Antibody contacts on a helix of a Bacillus DUF2524 family protein

A helix that mixes greasy and charged side chains poses a chemical problem: a binder must cover the hydrocarbon without leaving charges buried and unpaired. In our target, a DUF2524 family protein from Bacillus, leucine and isoleucine lie among lysines, glutamate, glutamines and histidine.

The target sequence is: MSGFEKALEAVHQAEESVYHAQASTEIGDRQKSVLHLQIAKEKVHQAQKEVEGDVDAQHRLHQAVEHLRHLEEAQQALED

The starting antibody Fv is: VH: QVQLVQSGAELKKPGASVKLSCKASGYTFTKYNMSWVKQATGQGLEWIGEINTKRGITYYNEKFKGRATLTADKSTSTAYMELRSLRSEDSAVYFCARLLNNIILEIWGTGTTVTVSS VL: DIQMTQSPSSLSASVGDRVTITCKASDHIDEFLAWYQQKPGQAPRLLISGAILLDTGVPSRFSGSGTGKDYTLTISSLQPEDFATYYCQQSDNKPYTFGGGTKVEIK

Structure prediction before any mutation:
């Protein structure tokens, strides 16, 4: 699996984790969503370095960055 | 500066109890759970349990449940671990560790050596 | 409980060598894996969390990788201060469990 594909998979996992935490009363689920978001951010960052010169991949990773930003806002609302 | 300073070495006989302390400084004590880890001489690390320092809620490794008791004193920023019915296999170094995001053992204490001998 | 099998138990290496340590979980741990360094007479020090996330102040020669059950700590160019024992730990399920350790010694 390429770094690009691993990054998109990690974003999906982070999304699932945040949505699960929104529906859960378990504090542990909220804590895991923080770590999943951090992992996804790192994998997207590494993938961006690997796809320089690939306009389509760069566009999709930029969309992933914006998606992660929204997920972080949603996750932070759980801490309030 | 974050520090976890643990109490001094203990020499105990089998069947006795020991209560170890872990004094926190440099941060707001009640914002982070505290975990306890055992390291027997020449052996690896074993998680004992953790305490929510604000609410006093505890979670134990089943292996230690019934013998270990975790408490916290908010007024002195000190966490405690009591281990009862000591046996020779309880001889170890015991560490406290502050949890980041309640799942990462980020900051470790200085360690307390407990020796149980007949 | 999730068993963590760490290998090798010890290794000998020279300054400048690339060192690789592996950790296998008995069940999937969803990348909730940490790596610690411990020197004699000291408490463990966190190096990596979330399998890949380098802790603040840890040199960039340390890196982590892996997914599912199989995880790796890599030291790209071993330095004199890196001779220590290394432990992995899963934090996906309580009780949290550690690997048996890898002692890295000077050759």
């Amino acid at each position: 699996m390429s770094g690009f594909e691993k990054a998109l998979e990690a974003v999906h996992q982070a999304e699932e984790s945040v949505y699960h935490a929104q529906a859960s009363t378990e504090i542990g689920d909220r804590q895991k969503s923080v770590l999943h978001l951090q992992i996804a951010k790192e994998k997207v960052h590494q993938a961006q370095k690997e796809v320089e010169g690939d306009v389509d991949a760069q566009h999709r990773l930029h969309q992933a960055v914006e998606h992660l930003r929204h997920l972080e806002e949603a996750q932070q609302a759980l801490e309030d | 500066q974050v520090q976890l300073v643990q109490s001094g070495a203990e020499l105990k006989k089998p069947g006795a109890s020991v209560k170890l302390s872990c004094k926190a400084s440099g941060y707001t004590f009640t914002k982070y759970n505290m975990s306890w880890v055992k390291q027997a001489t020449g052996q690896g690390l074993e998680w004992i349990g953790e305490i929510n320092t604000k609410r006093g809620i505890t979670y134990y490794n089943e292996k230690f449940k019934g013998r270990a008791t975790l408490t916290a004193d908010k007024s002195t920023s000190t966490a405690y671990m009591e281990l009862r019915s000591l046996r020779s296999e309880d001889s170890a170094v015991y560490f406290c560790a502050r949890l980041l995001n309640n799942i990462i053992l980020e900051i470790w204490g200085t360690g307390t050596t407990v020796t149980v001998s007949s | 409980d999730i068993q963590m099998t760490q290998s090798p138990s010890s290794l000998s290496a020279s300054v400048g060598d690339r060192v690789t340590i592996t950790c296998k979980a008995s069940d999937h741990i969803d990348e909730f894996l940490a790596w610690y360094q411990q020197k004699p007479g000291q408490a463990p020090r966190l190096l990596i969390s979330g399998a890949i996330l380098l802790d603040t102040g840890v040199p960039s020669r340390f890196s982590g990788s892996g997914t599912g059950k199989d995880y790796t700590l890599t030291i790209s160019s071993l330095q004199p201060e890196d001779f220590a024992t290394y432990y992995c730990q899963q934090s996906d399920n309580k009780p949290y469990t550690f690997g048996g350790g890898t002692k890295v010694e000077i050759k």

H: and L: mark the antibody's heavy and light chains, numbered sequentially along each, and unprefixed residues belong to the target. All structures and outcomes here are computed predictions, with nothing measured in a laboratory.

At the start, H:Asn102 and H:Ile103 in CDR-H3 rest against Gln31 and Leu35, respectively. In CDR-L1, L:Glu31 forms a salt bridge with Lys43, and L:Phe32 covers Lys32, Leu35 and His36. In CDR-L2, L:Ile52 and L:Leu53 both meet Ile39 and Glu42, the former also reaching Lys43 and the latter Gln38. L:Asp92 in CDR-L3 holds Lys32 through a salt bridge and a backbone hydrogen bond. Each candidate is compared with the baseline, the best design so far.

The first candidate combines L:p.Glu31Ser with L:p.Phe32Trp and underperforms in silico by a wide margin. No reliable pose emerges, so we can reason only from the old contacts. Serine lacks the charge to pair with Lys43, and tryptophan may crowd Leu35 and His36.

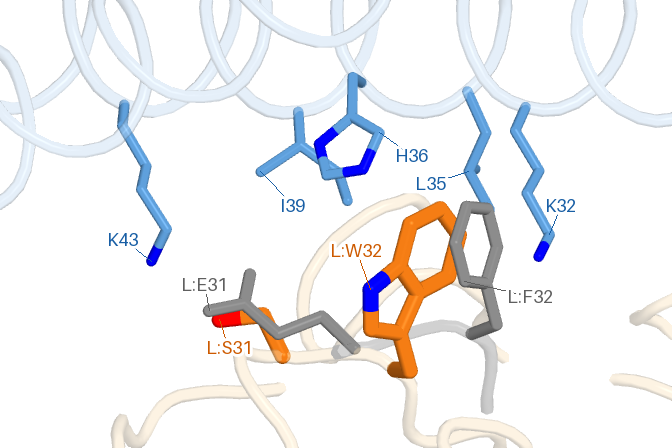
L:p.Glu31Ser and L:p.Phe32Trp are shown with Lys32, Leu35, His36 and Lys43, with old side chains gray, new ones orange and target residues blue. In every panel, a dashed line is a polar contact in that particular model; a bond that most other predictions lack is treated as absent in the text.

With H:p.Asn102Tyr and L:p.Asp30Gly, predicted affinity is lower. The first swap puts a large ring where asparagine meets Gln31, and the second removes a CDR-L1 side chain that grazes Gln13 and His36. The binding mode is uncertain, and either could be responsible.

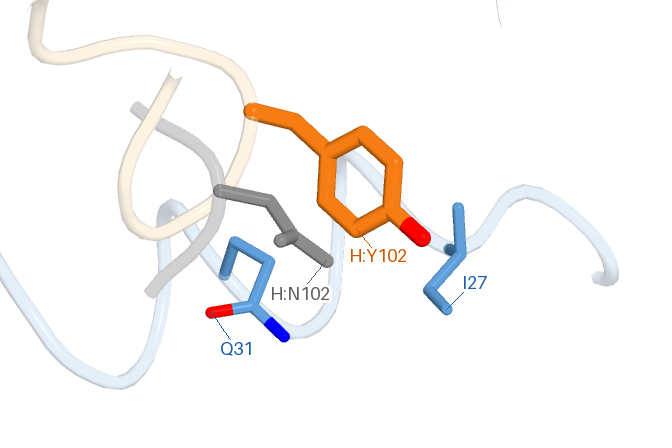
H:p.Asn102Tyr is shown with target Ile27 and Gln31.

Pairing H:p.Ile103Gly with L:p.Leu53Phe gives much lower predicted affinity. Glycine has no side chain to cover Leu35, while phenylalanine puts a flat ring where leucine fits against Gln38, Ile39 and Glu42. Both are plausible costs, though there is no dependable pose to check.

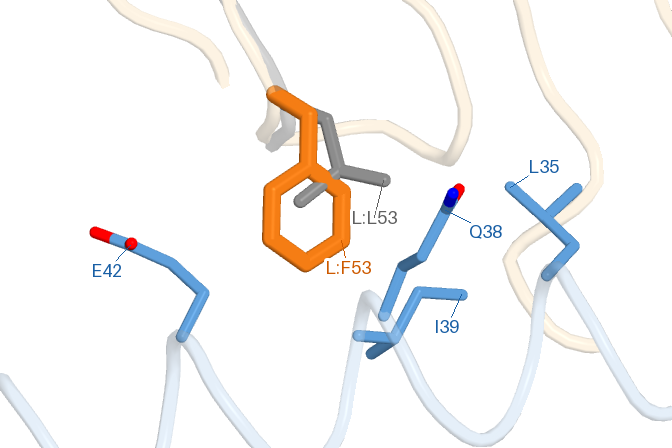
L:p.Leu53Phe, laid onto the baseline pose, is shown with Leu35, Gln38, Ile39 and Glu42.

The candidate carrying H:p.Asn102Gly and L:p.Glu31Gly underperforms in silico. It gives up the side chains facing Gln31 and Lys43, and its placement is unresolved. Glycines can also loosen loops, but we cannot apportion the loss between these two.

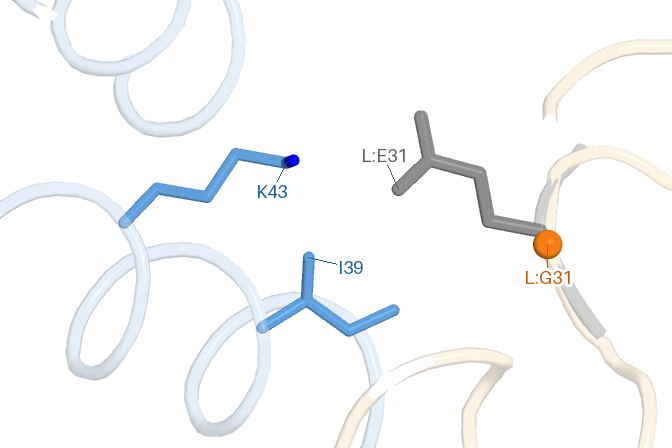
L:p.Glu31Gly is shown with target Ile39 and Lys43.

For L:p.Glu31Pro with L:p.Asp92Leu, predicted affinity is far lower. The acids that pair with Lys43 and Lys32 both disappear, and proline restricts the CDR-L1 backbone. With no trustworthy complex, these remain possible causes.

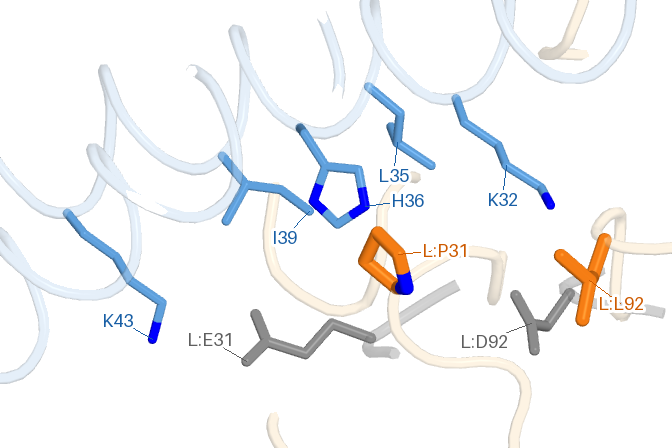
L:p.Glu31Pro and L:p.Asp92Leu are shown with Lys32, Leu35, His36, Ile39 and Lys43.

On its own, L:p.Ile52Asp underperforms severely in silico. Isoleucine lies against Ile39, Glu42 and Lys43, whereas the variant finds no convincing pose. An acid might seem a good partner for Lys43, but it probably sacrifices hydrophobic cover and may repel Glu42.

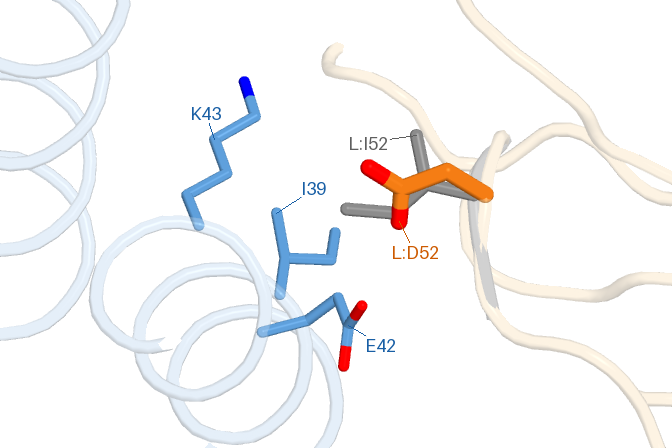
L:p.Ile52Asp, laid onto the baseline pose, is shown with Ile39, Glu42 and Lys43.

Next door, L:p.Leu53Trp makes predicted affinity much lower. The variant cannot be placed with confidence. Tryptophan is hydrophobic, so the likely trouble is shape: its fused rings may not fit leucine's space against Gln38, Ile39 and Glu42.

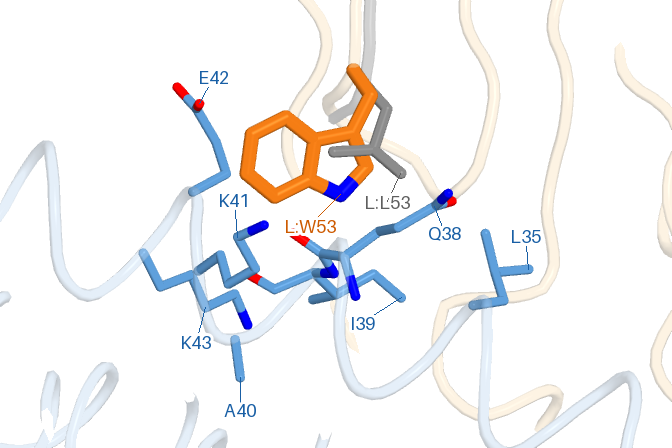
L:p.Leu53Trp, laid onto the baseline pose, is shown with Leu35 and the stretch from Gln38 to Lys43.

Together, H:p.Asn101Tyr and L:p.Phe32Trp underperform badly in silico. H:Asn101 in CDR-H3 only brushes Gln31, Val34 and Gln38, and both swaps add bulk, leaving the pose in doubt. L:Trp32 has now appeared in two poor candidates, which suggests crowding without isolating it.

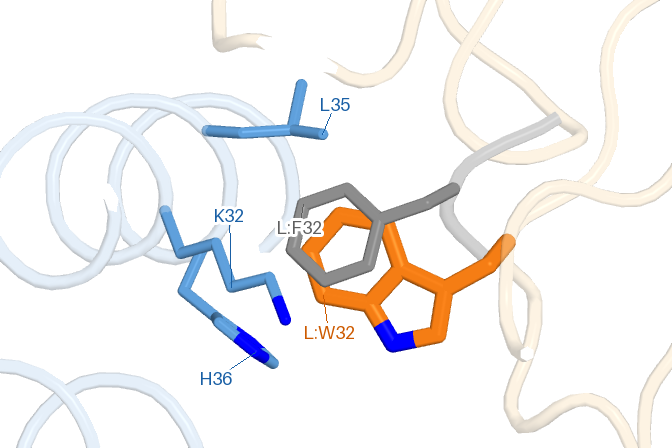
L:p.Phe32Trp is shown with target Lys32, Leu35 and His36.

Predicted affinity is far lower with L:p.Leu53Arg. Arginine could in principle pair with Glu42, yet no credible pose appears. Taken with the phenylalanine and tryptophan variants, this suggests that the patch around Ile39 prefers a compact aliphatic side chain.

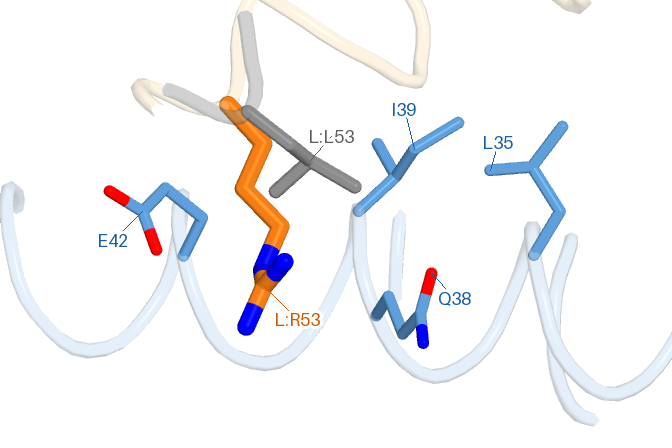
L:p.Leu53Arg is shown with Leu35, Gln38, Ile39 and Glu42.

The swap H:p.Met34Ile leaves predicted affinity about the same. Neither side chain at this CDR-H1 position makes steady contact with the target. The contact between L:Ile52 and Ile39 drops out, at no evident cost, and the starting design remains the baseline.

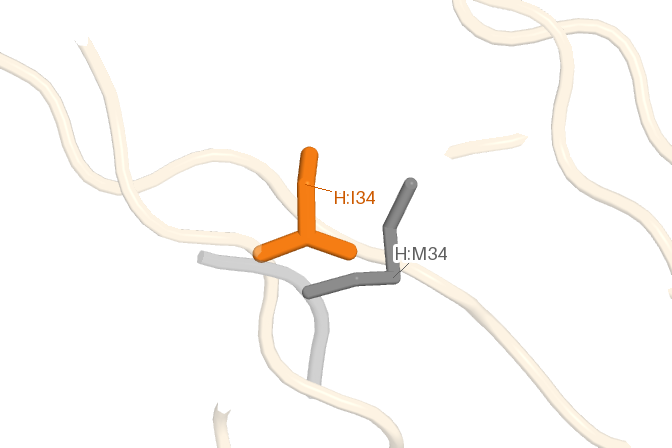
H:p.Met34Ile is shown with no target residue near enough to draw.

The combination of L:p.Phe32Ile and L:p.Asp92Tyr outperforms the baseline in silico by a wide margin. L:Ile32 keeps Leu35 and His36 but lets go of Lys32. L:Tyr92 retains the backbone hydrogen bond to Lys32 and trades the salt bridge for packing, plausibly against the lysine's hydrocarbon stem. L:Asp30 also gains a backbone hydrogen bond to His36. The smaller residue at L:32 may let the loop settle closer, though neither swap is tested alone. Both enter the baseline.

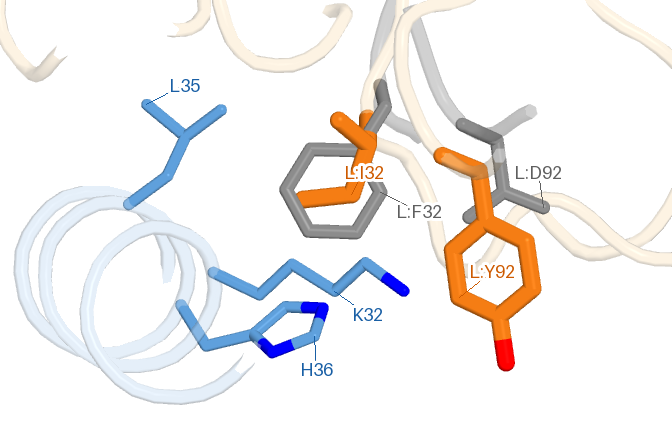
L:p.Phe32Ile and L:p.Asp92Tyr are shown with target Lys32, Leu35 and His36.

Adding H:p.Tyr59Val and H:p.Asn102Gly makes predicted affinity higher. In CDR-H2, valine loses tyrosine's faint contact with Ile27. H:Gly102 only skims Gln31, but H:Asn101 now settles against it, so glycine may allow CDR-H3 to adjust. The credit cannot be divided, and both swaps are carried forward. Notice that this glycine appeared earlier in a weaker candidate, one that also lacked L:Glu31.

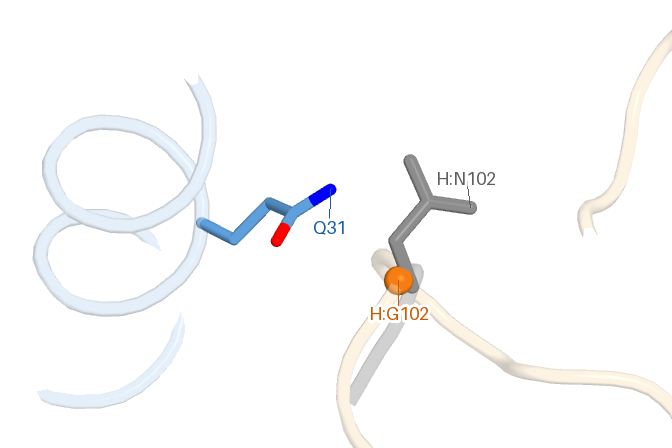
H:p.Asn102Gly is shown with target Gln31.

Reverting with H:p.Gly102Asn while adding L:p.Glu31Leu underperforms greatly in silico. L:Leu31 leans on Ile39, but the salt bridge to Lys43 is gone. The restored asparagine hardly reaches Gln31, and H:Asn101 loses its packing there. The new hydrophobic contact apparently cannot offset these losses.

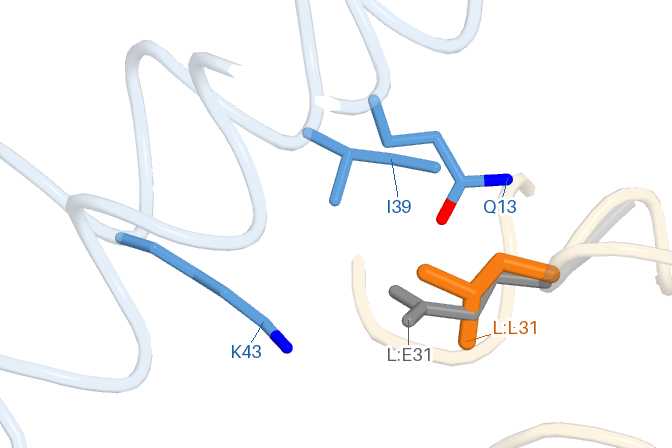
L:p.Glu31Leu is shown with target Gln13, Ile39 and Lys43.

With L:p.Glu31Ala and L:p.Ile32Val, predicted affinity is lower. Alanine gives up the Lys43 salt bridge for glancing contact with Leu35 and Ile39. Valine keeps Leu35 but no longer reaches His36, and H:Asn101 slips from Gln31. Shortening both side chains seems to leave the helix less well held.

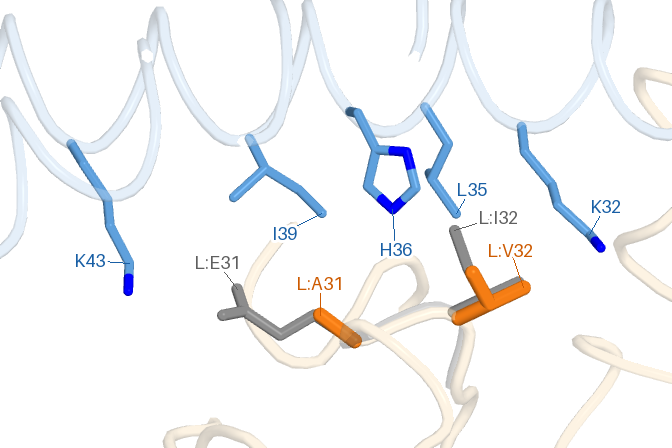
L:p.Glu31Ala and L:p.Ile32Val are shown with Lys32, Leu35, His36, Ile39 and Lys43.

The candidate with L:p.Ile32Thr and L:p.Ile52Glu underperforms heavily in silico. It has no well-defined pose. Polar groups replace the hydrocarbon facing Leu35 and Ile39, and the acid near Glu42 echoes the earlier aspartate result, although threonine may share the blame.

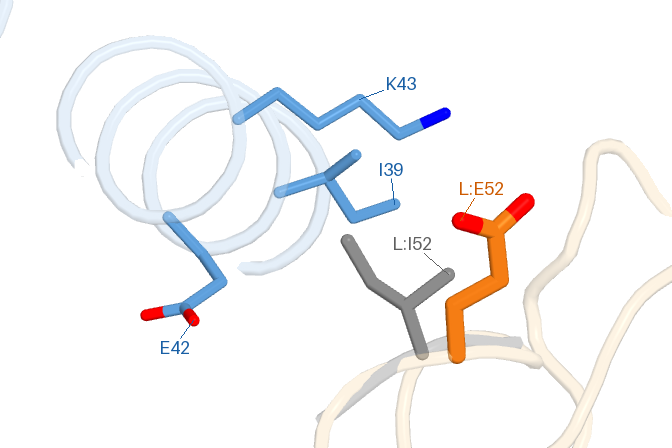
L:p.Ile52Glu is shown with target Ile39, Glu42 and Lys43.

Predicted affinity is essentially unchanged by L:p.Ile52Leu with L:p.Tyr92Phe. Leucine meets Ile39, Glu42 and Lys43 as isoleucine does. Phenylalanine preserves both the packing and the backbone hydrogen bond at Lys32, suggesting that tyrosine's hydroxyl is dispensable. The baseline stays as it is.

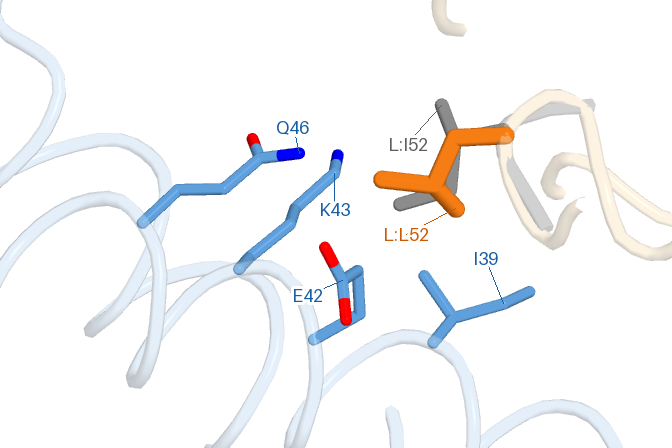
L:p.Ile52Leu is shown with Ile39, Glu42, Lys43 and Gln46.

The single swap H:p.Ile103Leu outperforms the baseline in silico. Isoleucine here touches Gln31 and Leu35, and leucine keeps both while adding Lys32. The two are isomers, so moving the branch farther from the backbone probably improves the fit. This swap is retained.

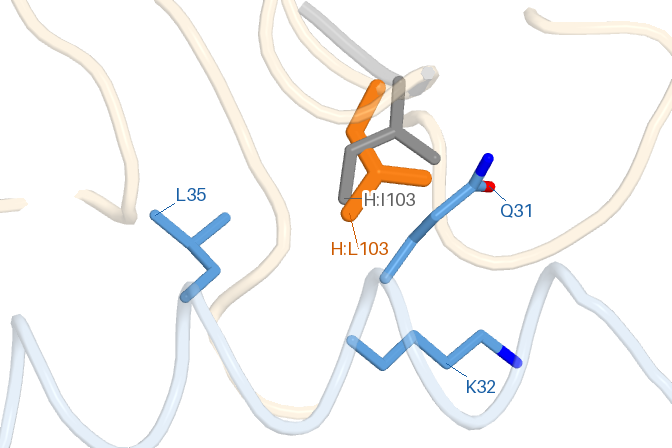
H:p.Ile103Leu is shown with target Gln31, Lys32 and Leu35.

The best design overall therefore carries H:p.Tyr59Val, H:p.Asn102Gly, H:p.Ile103Leu, L:p.Phe32Ile and L:p.Asp92Tyr. Its predicted affinity is far higher than at the start. In its confidently modelled interface, H:Asn101 rests on Val34, and L:Ile32 reaches Lys32 as well as Leu35 and His36.

Its sequence is: VH: QVQLVQSGAELKKPGASVKLSCKASGYTFTKYNMSWVKQATGQGLEWIGEINTKRGITVYNEKFKGRATLTADKSTSTAYMELRSLRSEDSAVYFCARLLNGLILEIWGTGTTVTVSS VL: DIQMTQSPSSLSASVGDRVTITCKASDHIDEILAWYQQKPGQAPRLLISGAILLDTGVPSRFSGSGTGKDYTLTISSLQPEDFATYYCQQSYNKPYTFGGGTKVEIK

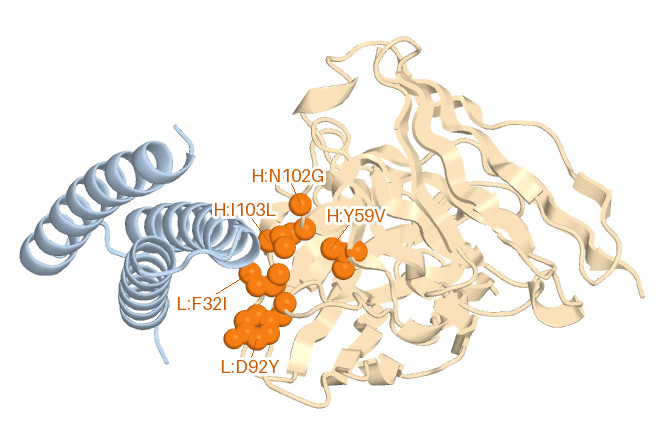
The final complex is shown with the target pale blue, the binder pale orange and the side chains that differ from the start as orange spheres.

For this target, the predictions favor medium-sized aliphatic side chains over Leu35 and Ile39: leucine at H:103 and L:53, isoleucine at L:32, and isoleucine or leucine at L:52. Around them, they favor an aromatic ring at L:92 against Lys32, a backbone hydrogen bond from L:Asp30 to His36, and glycine at H:102 in the company of H:Val59. Glutamate at L:31 is worth keeping for Lys43, since every candidate without it fares worse, although each also carries another swap.

The predictions argue against acids at L:52 and against bulky rings or arginine at L:53. Less directly, they disfavor tryptophan, valine or threonine at L:32 and glycine at H:103. A nearby target charge does not by itself call for an opposite charge on the binder: here the modelled interface favors a salt bridge at Lys43 and closely fitted hydrocarbon along most of the remaining site.